Biochemist: The target is a conserved protein from Sulfolobus acidocaldarius, or possibly one domain of it.

Target sequence: MSELLKPGERERNEIIAYIQVLLDYLNDFISKHRSELIKLGVMSRLLKNISFISMHKYSPEIYMGEYWDEIVSVMNTLKKDPQLEKEIVEMNDILEKISELRKSFLQ

Starting nanobody: QVKLEESGGGLVQAGGSLRLSCAASGSISSLLLRGWFRQAPGKEREFVADILLDLGITYYADSVKGRFTIYRDNYKNTVYLQMNSLKPEDTAVYYCNALDDDDDREYWGQGTQVTVSS

Predicted complex (target, then binder):
């Protein structure tokens, strides 16, 4: 039997695709909400993780640990802000899909 | 620890162009984001443009998209704002800004006046 794909390779490719969608959304979100994100104390955390994930986008094994956990932590903080809640809800489906793929990918 | 110095402001006719510069010195290796804000008399300071230093990704206020361009010169630690098709409503004091990776610490320049005559 030949192996056309390695374990987790399908999940890797899907993570990369959804990560690009998330990064595009976050870049627009940051542009709209710069002052509020700084006020909430999360801007540098967002930018550091976005930069790292963007730099290593095609190697999700590098960032699906602590960098991903930090993104989720920031999103949970942002959910509590009424000014931002609607846009965070729009990202939830993307975040949940990546989280599901991460579980299968790391197995 | 970080010092920002703006230059390039001045008086220009509507439709004209100016380039602002922001030189950074000090402990600058941990800066993540450099940008520009502006404040017109009697108004709140408003965001104009940012650049994410590592990747060169840029962000713009809707009011300046297509007319203003932010870019960097990593060798001189300088960030520029090219302002084209200037309008009288662009008249403001322009401030450069930097965001450190340490607990959202911000640094601000002292500002440079841009005046666009009708």
């Amino acid at each position: 039997m030949s192996e056309l794909l390695k374990p987790g390779e399908r999940e890797r490719n899907e993570i990369i695709a959804y990560i690009q969608v998330l990064l595009d959304y976050l870049n627009d979100f940051i542009s709209k909400h710069r002052s509020e994100l700084i006020k909430l104390g999360v801007m540098s955390r967002l930018l550091k993780n976005i930069s790292f994930i963007s730099m290593h986008k095609y190697s999700p094994e590098i960032y699906m640990g602590e960098y991903w956990d930090e993104i989720v932590s920031v999103m949970n903080t942002l959910k509590k802000d009424p000014q931002l809640e609607k846009e965070i809800v729009e990202m939830n489906d993307i975040l949940e899909k990546i989280s599901e793929l991460r579980k299968s990918f790391l197995q | 620890q970080v010092k920002l110095e703006e230059s390039g402001g001045g008086l220009v006719q509507a439709g004209g162009s100016l380039r602002l510069s922001c030189a950074a010195s000090g402990s600058i290796s941990s800066l993540l984001l450099r940008g520009w804000f502006r404040q017109a008399p009697g108004k709140e300071r408003e965001f104009v443009a940012d650049i994410l230093l590592d990747l060169g990704i840029t962000y713009y206020a809707d009011s300046v998209k297509g007319r203003f361009t932010i870019y960097r010169d990593n060798y001189k630690n300088t960030v520029y704002l090219q302002m084209n098709s200037l309008k009288p409503e662009d008249t403001a004091v322009y401030y450069c800004n930097a965001l450190d990776d340490d607990d959202d610490r911000e640094y601000w320049g002292q500002g440079t006046q841009v005046t666009v005559s009708s």

Structural biologist: All structures and binding outcomes here come from computer prediction, and none is measured.

Biochemist: Numbering each chain sequentially, the first candidate carries D100G and D103R in the nanobody's CDR3. How does it compare?

Structural biologist: It is about level by the score, so the starting design remains the baseline. Both positions only graze target Ser44, before and after, which may explain why they tolerate such changes in charge.

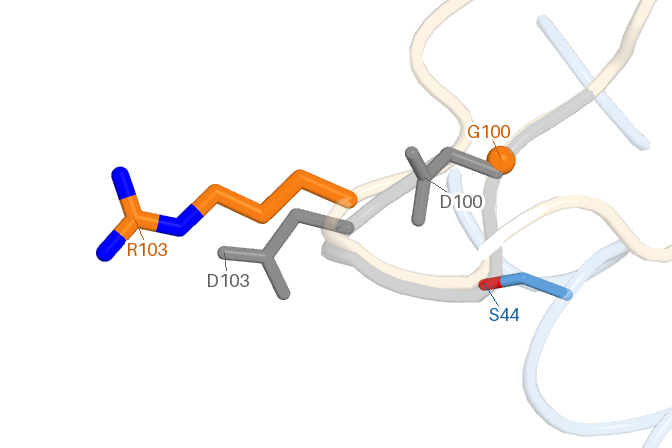
D100G and D103R beside target Ser44, with old side chains gray, new ones orange and target residues blue. Dashes in these pictures mark polar contacts in a single prediction; a bond that most other predictions lack is treated as absent in the text.

Biochemist: What about I57Q in CDR2 with D104V in CDR3?

Structural biologist: That is a far poorer predicted binder, with no reliable placement on the target. Binder Ile57 only brushes target Asn27, but Asp104 lies against target Gly41, Met43 and Ser44, hydrogen-bonding to Ser44 and to the backbone of Val42, Met43 and Ser44. Valine's side chain cannot make those bonds, though either mutation could be responsible.

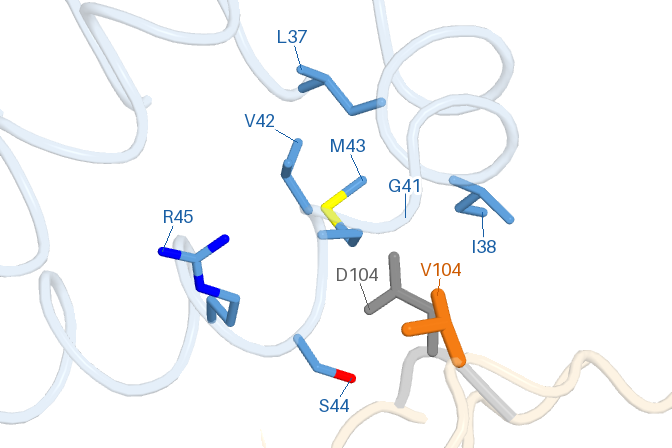
D104V with target Ile38, Gly41, Val42, Met43 and Ser44.

Biochemist: And D101V with D104N, both in CDR3?

Structural biologist: Far inferior by the score, and the pose is uncertain. Valine removes a negative charge resting against target Lys48. Asparagine keeps the shape of binder Asp104 but trades an acceptor oxygen for a donor group, probably a worse match for backbone NH groups. The two effects cannot be separated.

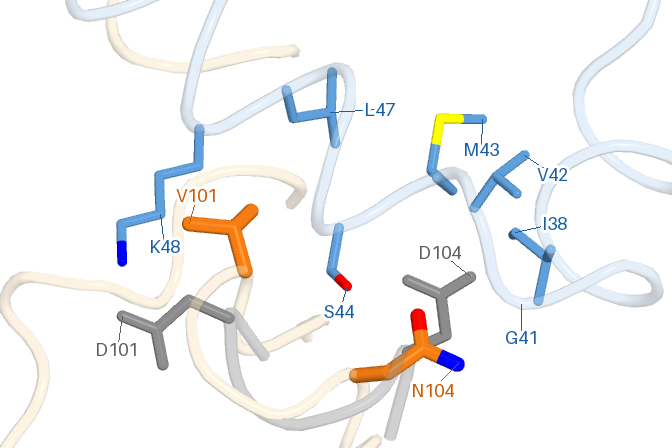
D101V and D104N with target Gly41, Val42, Met43, Ser44 and Lys48.

Biochemist: How does L32A in CDR1 fare?

Structural biologist: It makes a poorer predicted binder. The binder's Leu32 nestles against target Ser44, Leu47 and Lys48. No trustworthy pose emerges with alanine, whose methyl group is presumably too short to cover that patch.

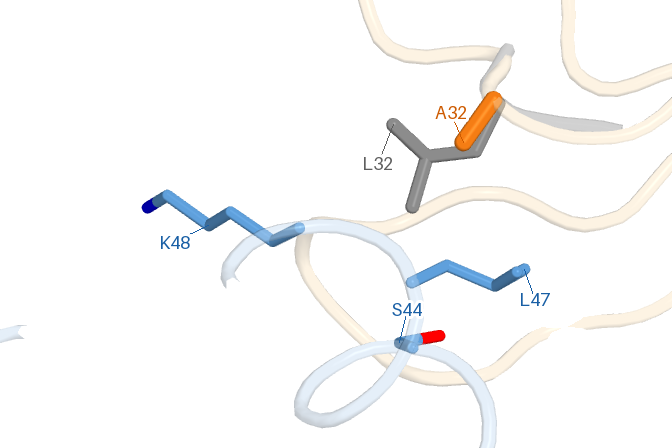
L32A with target Ser44, Leu47 and Lys48.

Biochemist: And L32S at the same position?

Structural biologist: Serine is inferior by the score too, without a dependable pose. It is small and polar, so both results suggest that target Leu47 wants a larger hydrophobic neighbor.

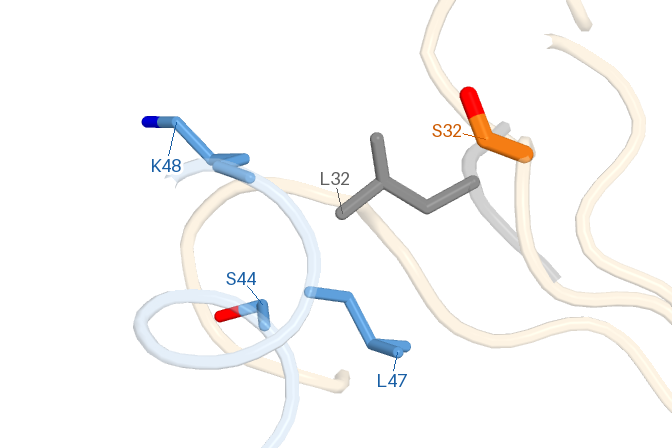
L32S laid onto the baseline's pose, with target Ser44, Leu47 and Lys48.

Biochemist: What does D103W do in CDR3?

Structural biologist: The result is a poorer predicted binder that cannot be placed with confidence. Binder Asp103 hardly meets target Ser44, so lost contacts don't explain it. Since arginine is tolerated here alongside D100G, the rigid bulk of the indole may disturb the loop.

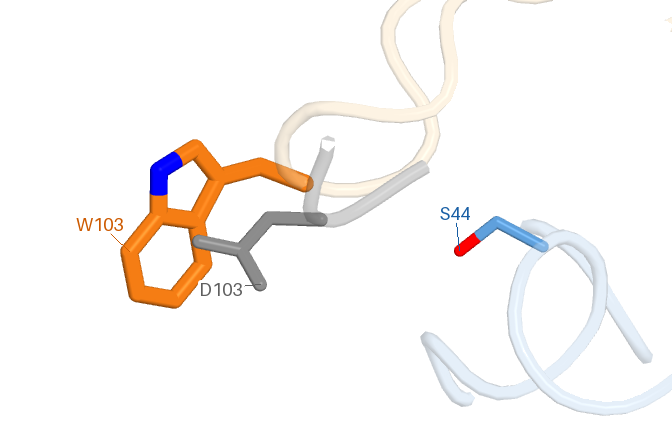
D103W beside target Ser44.

Biochemist: Next come L52F and D54E, both in CDR2.

Structural biologist: This pair is far superior by the score and becomes the baseline. Binder Leu52 sits against target Leu47, while the broader phenylalanine also reaches Ser51. Binder Asp54 only skims target Ser51 and Met55, whereas glutamate, one carbon longer, hydrogen-bonds to Ser51. Two contacts drop out elsewhere: binder Leu32 with target Lys48, and the packing of binder Asp104 on target Ser44. A closer fit along the target helix probably outweighs them, but neither mutation can take sole credit.

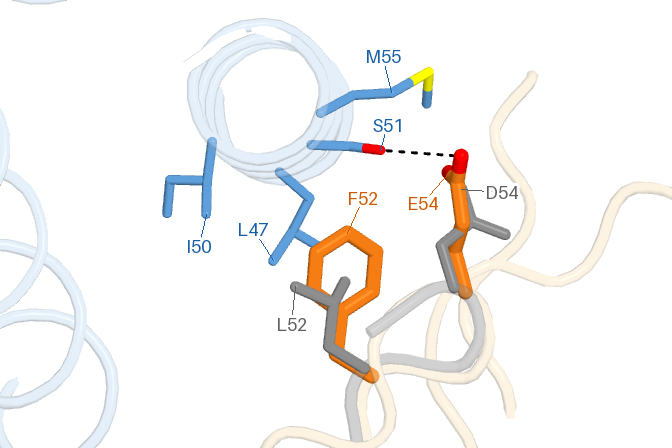
L52F and D54E with target Leu47, Ile50, Ser51 and Met55.

Biochemist: From that baseline, what happens with F52I?

Structural biologist: It gives a far poorer predicted binder. Isoleucine holds on to target Leu47 but loses Ser51, and binder Glu54 loses its hydrogen bond to that serine, although binder Leu32 regains target Lys48. I infer that the ring both fills space and helps position Glu54.

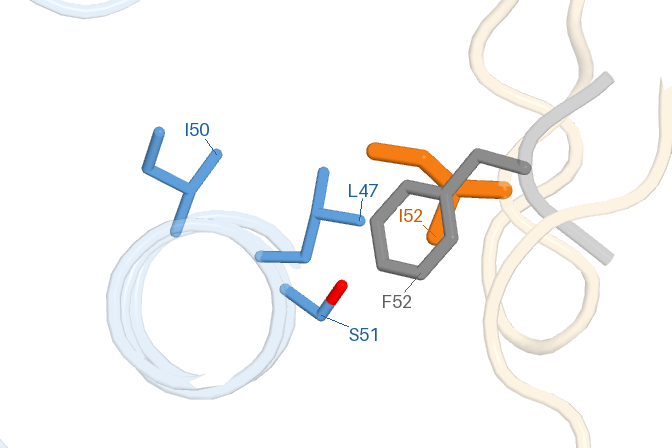
F52I with target Leu47, Ile50 and Ser51.

Biochemist: What about I57A in CDR2?

Structural biologist: By the score it is far inferior, and no convincing pose appears. In this baseline, binder Ile57 rests against target Asn27. That modest contact hardly explains so large a drop, so the branched side chain may also support the loop's shape.

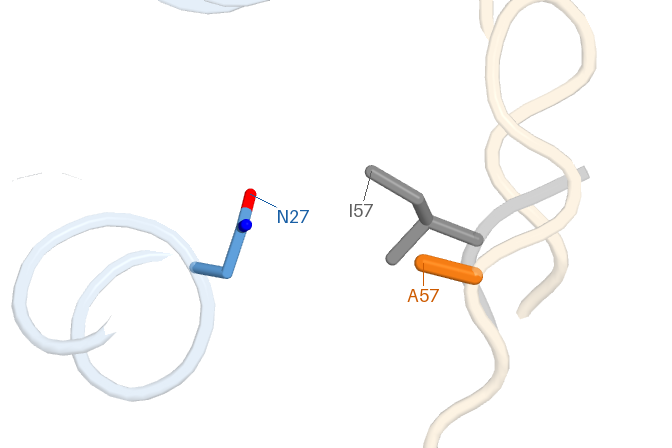
I57A beside target Asn27.

Biochemist: And Y59Q, further along CDR2?

Structural biologist: This is a far poorer predicted binder, with its position unresolved. Binder Tyr59 lies across target Asn27, Ile30 and Ser31 and hydrogen-bonds to Asn27. Glutamine can form hydrogen bonds, but lacks the flat ring that seems to suit this helix face.

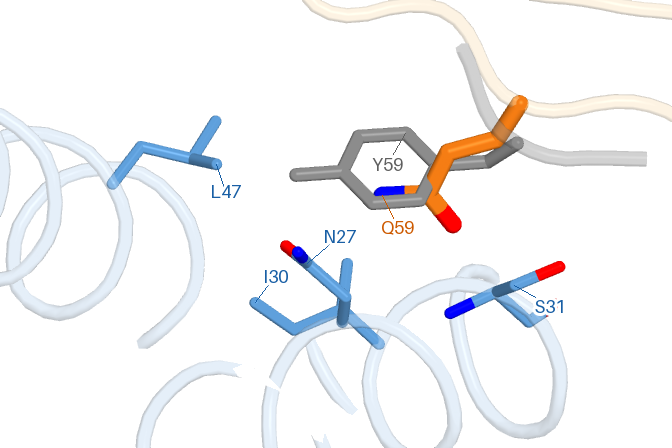
Y59Q with target Asn27, Ile30 and Ser31.

Biochemist: How do D101Y and E106F do together in CDR3?

Structural biologist: They leave the design far inferior by the score, with no reliable pose. Binder Asp101 only grazes target Ser44 and Lys48 in this baseline, while Glu106 forms a salt bridge with target Arg34. Two large rings may crowd the interface or reshape the loop, but I cannot single out either.

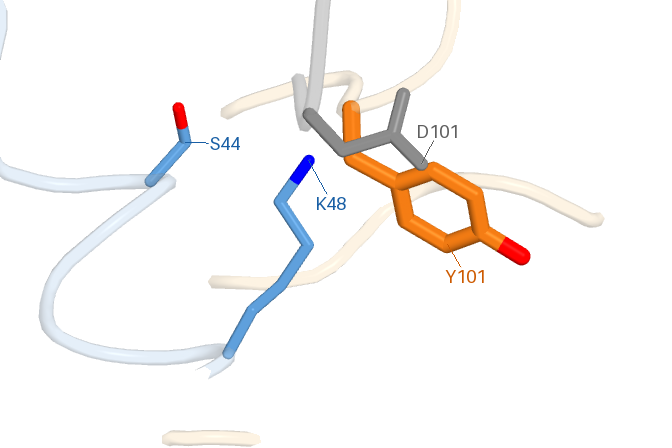
D101Y laid onto the baseline's pose, with target Ser44 and Lys48.

Biochemist: And E106Q alone?

Structural biologist: That is a better predicted binder, and it becomes the baseline. The salt bridge to target Arg34 goes, leaving glutamine only lightly touching Arg34 and Ile38, and binder Tyr59 loses its hydrogen bond to target Asn27. These losses don't explain the gain. Perhaps shedding one charge relieves repulsion in a very acidic CDR3, while binder Asp50 still pairs with the arginine.

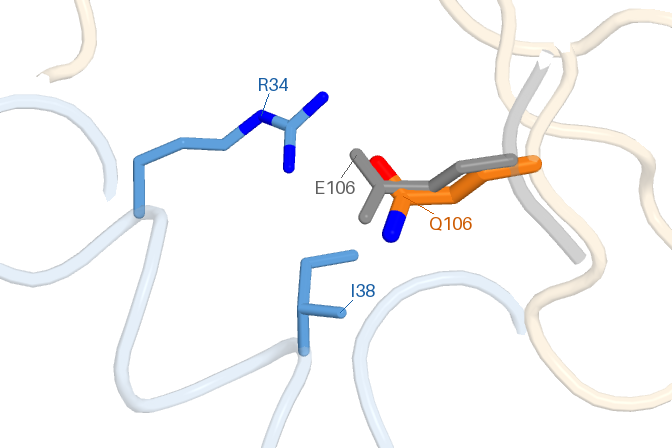
E106Q with target Arg34 and Ile38.

Biochemist: What about Y59E in CDR2 with D100E in CDR3?

Structural biologist: The candidate is far inferior by the score and has no credible placement. Binder Asp100 scarcely touches target Ser44, whereas Tyr59 covers target Asn27, Ile30 and Ser31. Swapping that ring for a charge is the likelier cause, given Y59Q, though D100E may contribute.

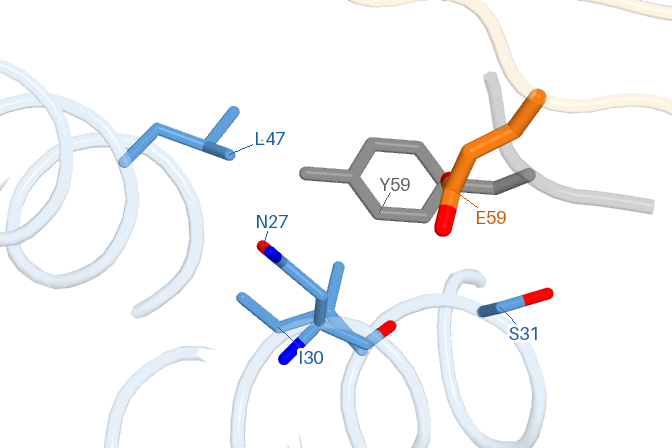
Y59E with target Asn27, Ile30 and Ser31.

Biochemist: How does I57T compare?

Structural biologist: It is about equal as a predicted binder, and the baseline stays. Both side chains just brush target Asn27 here, and binder Tyr59 recovers its hydrogen bond to that residue. Threonine branches at the beta carbon like isoleucine, and unlike alanine or glutamine, so shape may matter more than hydrophobicity.

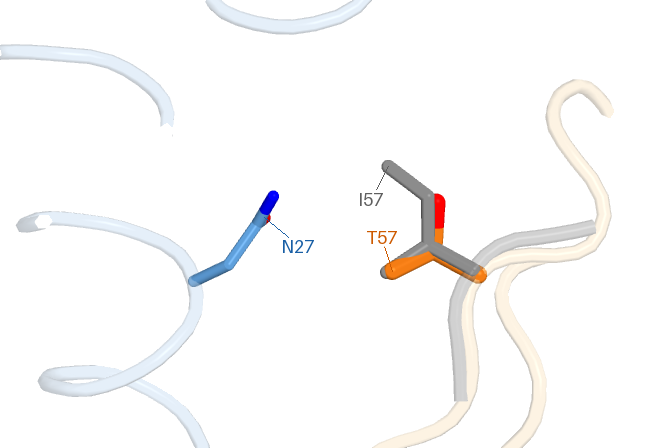
I57T beside target Asn27.

Biochemist: And F52L in CDR2 with D101E in CDR3?

Structural biologist: Together they make a far poorer predicted binder. Leucine keeps target Leu47 but loses Ser51, and the hydrogen bond from binder Glu54 disappears, just as with isoleucine. Meanwhile, binder Asp101 in this baseline rests on target Lys48 with a backbone hydrogen bond, and glutamate merely skims Ser44 and Lys48. Both losses could count.

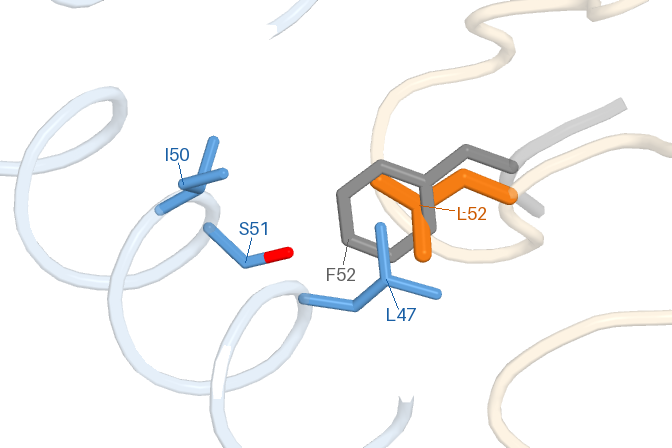
F52L with target Leu47, Ile50 and Ser51.

Biochemist: What does Y59G do?

Structural biologist: It comes out far inferior by the score. The tyrosine's coverage of target Asn27, Ile30 and Ser31 shrinks to a faint touch on Ser31. Over in CDR3, Asp101 no longer packs against target Lys48, and Asp104 loses target Gly41 and its bond to the Val42 backbone. The ring appears to help seat the whole nanobody.

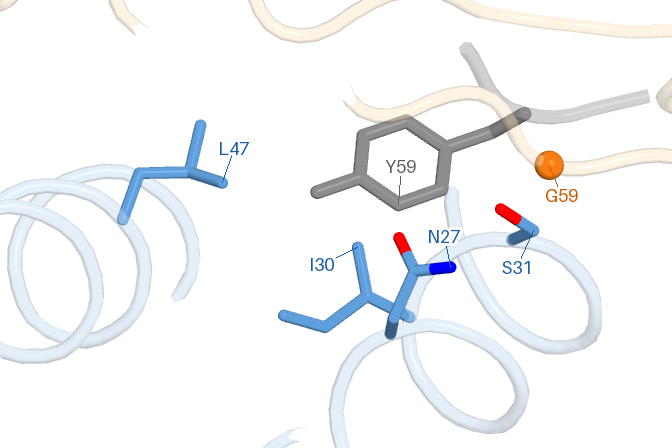
Y59G with target Asn27, Ile30 and Ser31.

Biochemist: What about D103Q in CDR3?

Structural biologist: It is essentially unchanged by the score, so it is not carried forward. Binder Asp103 has no consistent target contact in this baseline, and glutamine only grazes target Ser44. Flexible polar side chains seem acceptable here. Removing a CDR3 charge brings no gain this time, so overall charge is at best a partial explanation for E106Q.

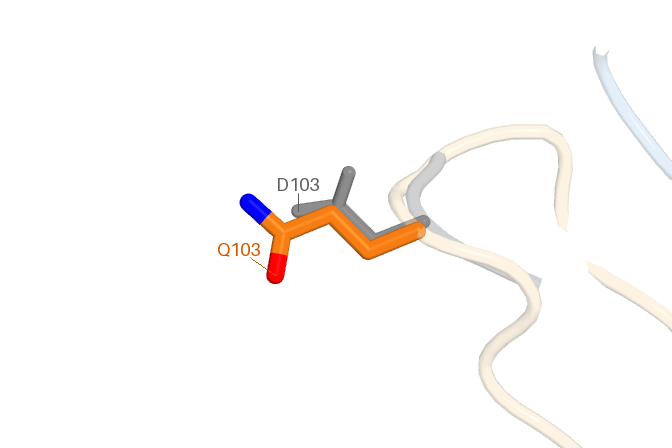
D103Q, with no target residue close enough to be drawn.

Biochemist: And L32F in CDR1 with Y59W in CDR2?

Structural biologist: That combination is a far poorer predicted binder. Phenylalanine adds target Met43 to the leucine's Ser44 and Leu47. Tryptophan keeps the tyrosine's partners, reaches target Leu47, and hydrogen-bonds to target Asn27 and its backbone. The one loss is the backbone hydrogen bond between binder Asp101 and target Lys48, so the contacts explain little. Either ring might strain the fit, and more contacts need not mean better predicted binding.

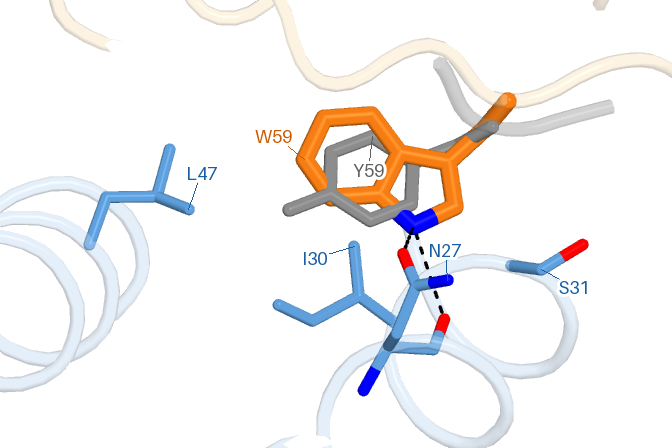
Y59W with target Asn27, Ile30, Ser31 and Leu47.

Biochemist: How about E54T with Y59L, both in CDR2?

Structural biologist: The pair is far inferior by the score, and its pose is unreliable. Threonine is probably too short to reproduce binder Glu54's hydrogen bond to target Ser51, and leucine lacks the flat face that Tyr59 lays on target Asn27, Ile30 and Ser31. Their shares of the drop are unknown.

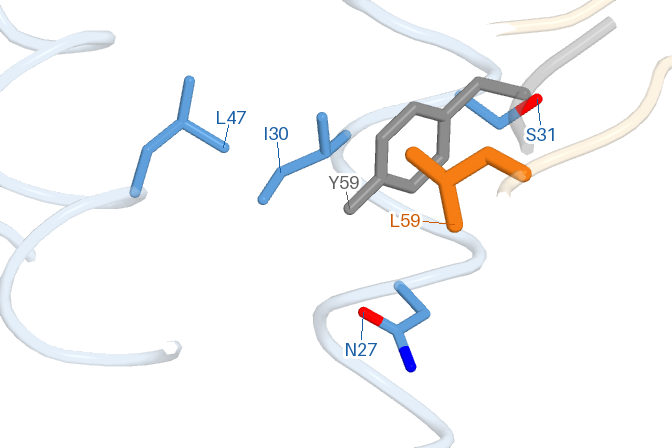
Y59L with target Asn27, Ile30 and Ser31.

Biochemist: Which design is best overall?

Structural biologist: The one carrying L52F, D54E and E106Q. It is a far better predicted binder than the start, although confidence in its modelled interface is only moderate.

Final nanobody: QVKLEESGGGLVQAGGSLRLSCAASGSISSLLLRGWFRQAPGKEREFVADIFLELGITYYADSVKGRFTIYRDNYKNTVYLQMNSLKPEDTAVYYCNALDDDDDRQYWGQGTQVTVSS

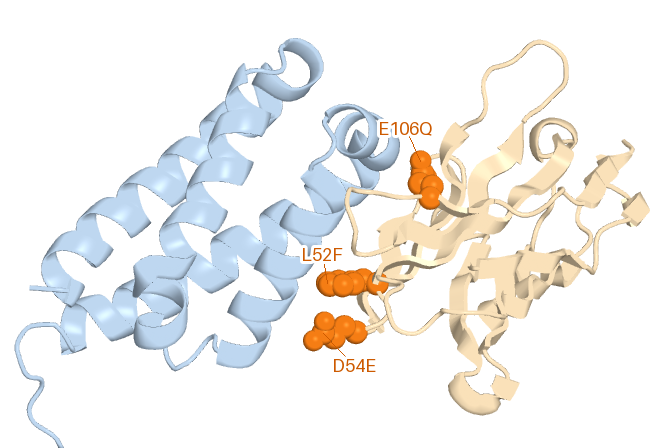
The whole final complex, with the target pale blue, the binder pale orange and side chains that differ from the start as orange spheres.

Biochemist: So what does this target want from a binder?

Structural biologist: The predictions favor hydrophobic cover for target Leu47, supplied by binder Leu32, Leu33 and Phe52. The ring at 52 also reaches target Ser51, alongside binder Leu55 and a hydrogen bond from Glu54. They favor tyrosine at binder position 59, across target Asn27, Ile30 and Ser31, and a beta-branched residue at 57.

In CDR3, binder Asp104 bonds to the backbone of target Val42, Met43 and Ser44, and Asp101 meets target Lys48. Both look worth keeping, though they are only ever mutated in pairs. Target Arg34 is held by binder Phe37 and Phe47, a salt bridge from Asp50 and a hydrogen bond from Asn97, while binder Leu99 covers target Ile38 and Met43. Those binder residues are never varied, so their importance rests on the modelled structure. At binder position 106, neutral glutamine is favored over a second salt bridge to the arginine.

The predictions argue against small side chains at binder positions 32 and 57, aliphatic ones at 52 and replacing Tyr59. Position 103 accepts flexible polar residues, but tryptophan is best avoided there, as is adding large rings simply to gain contacts.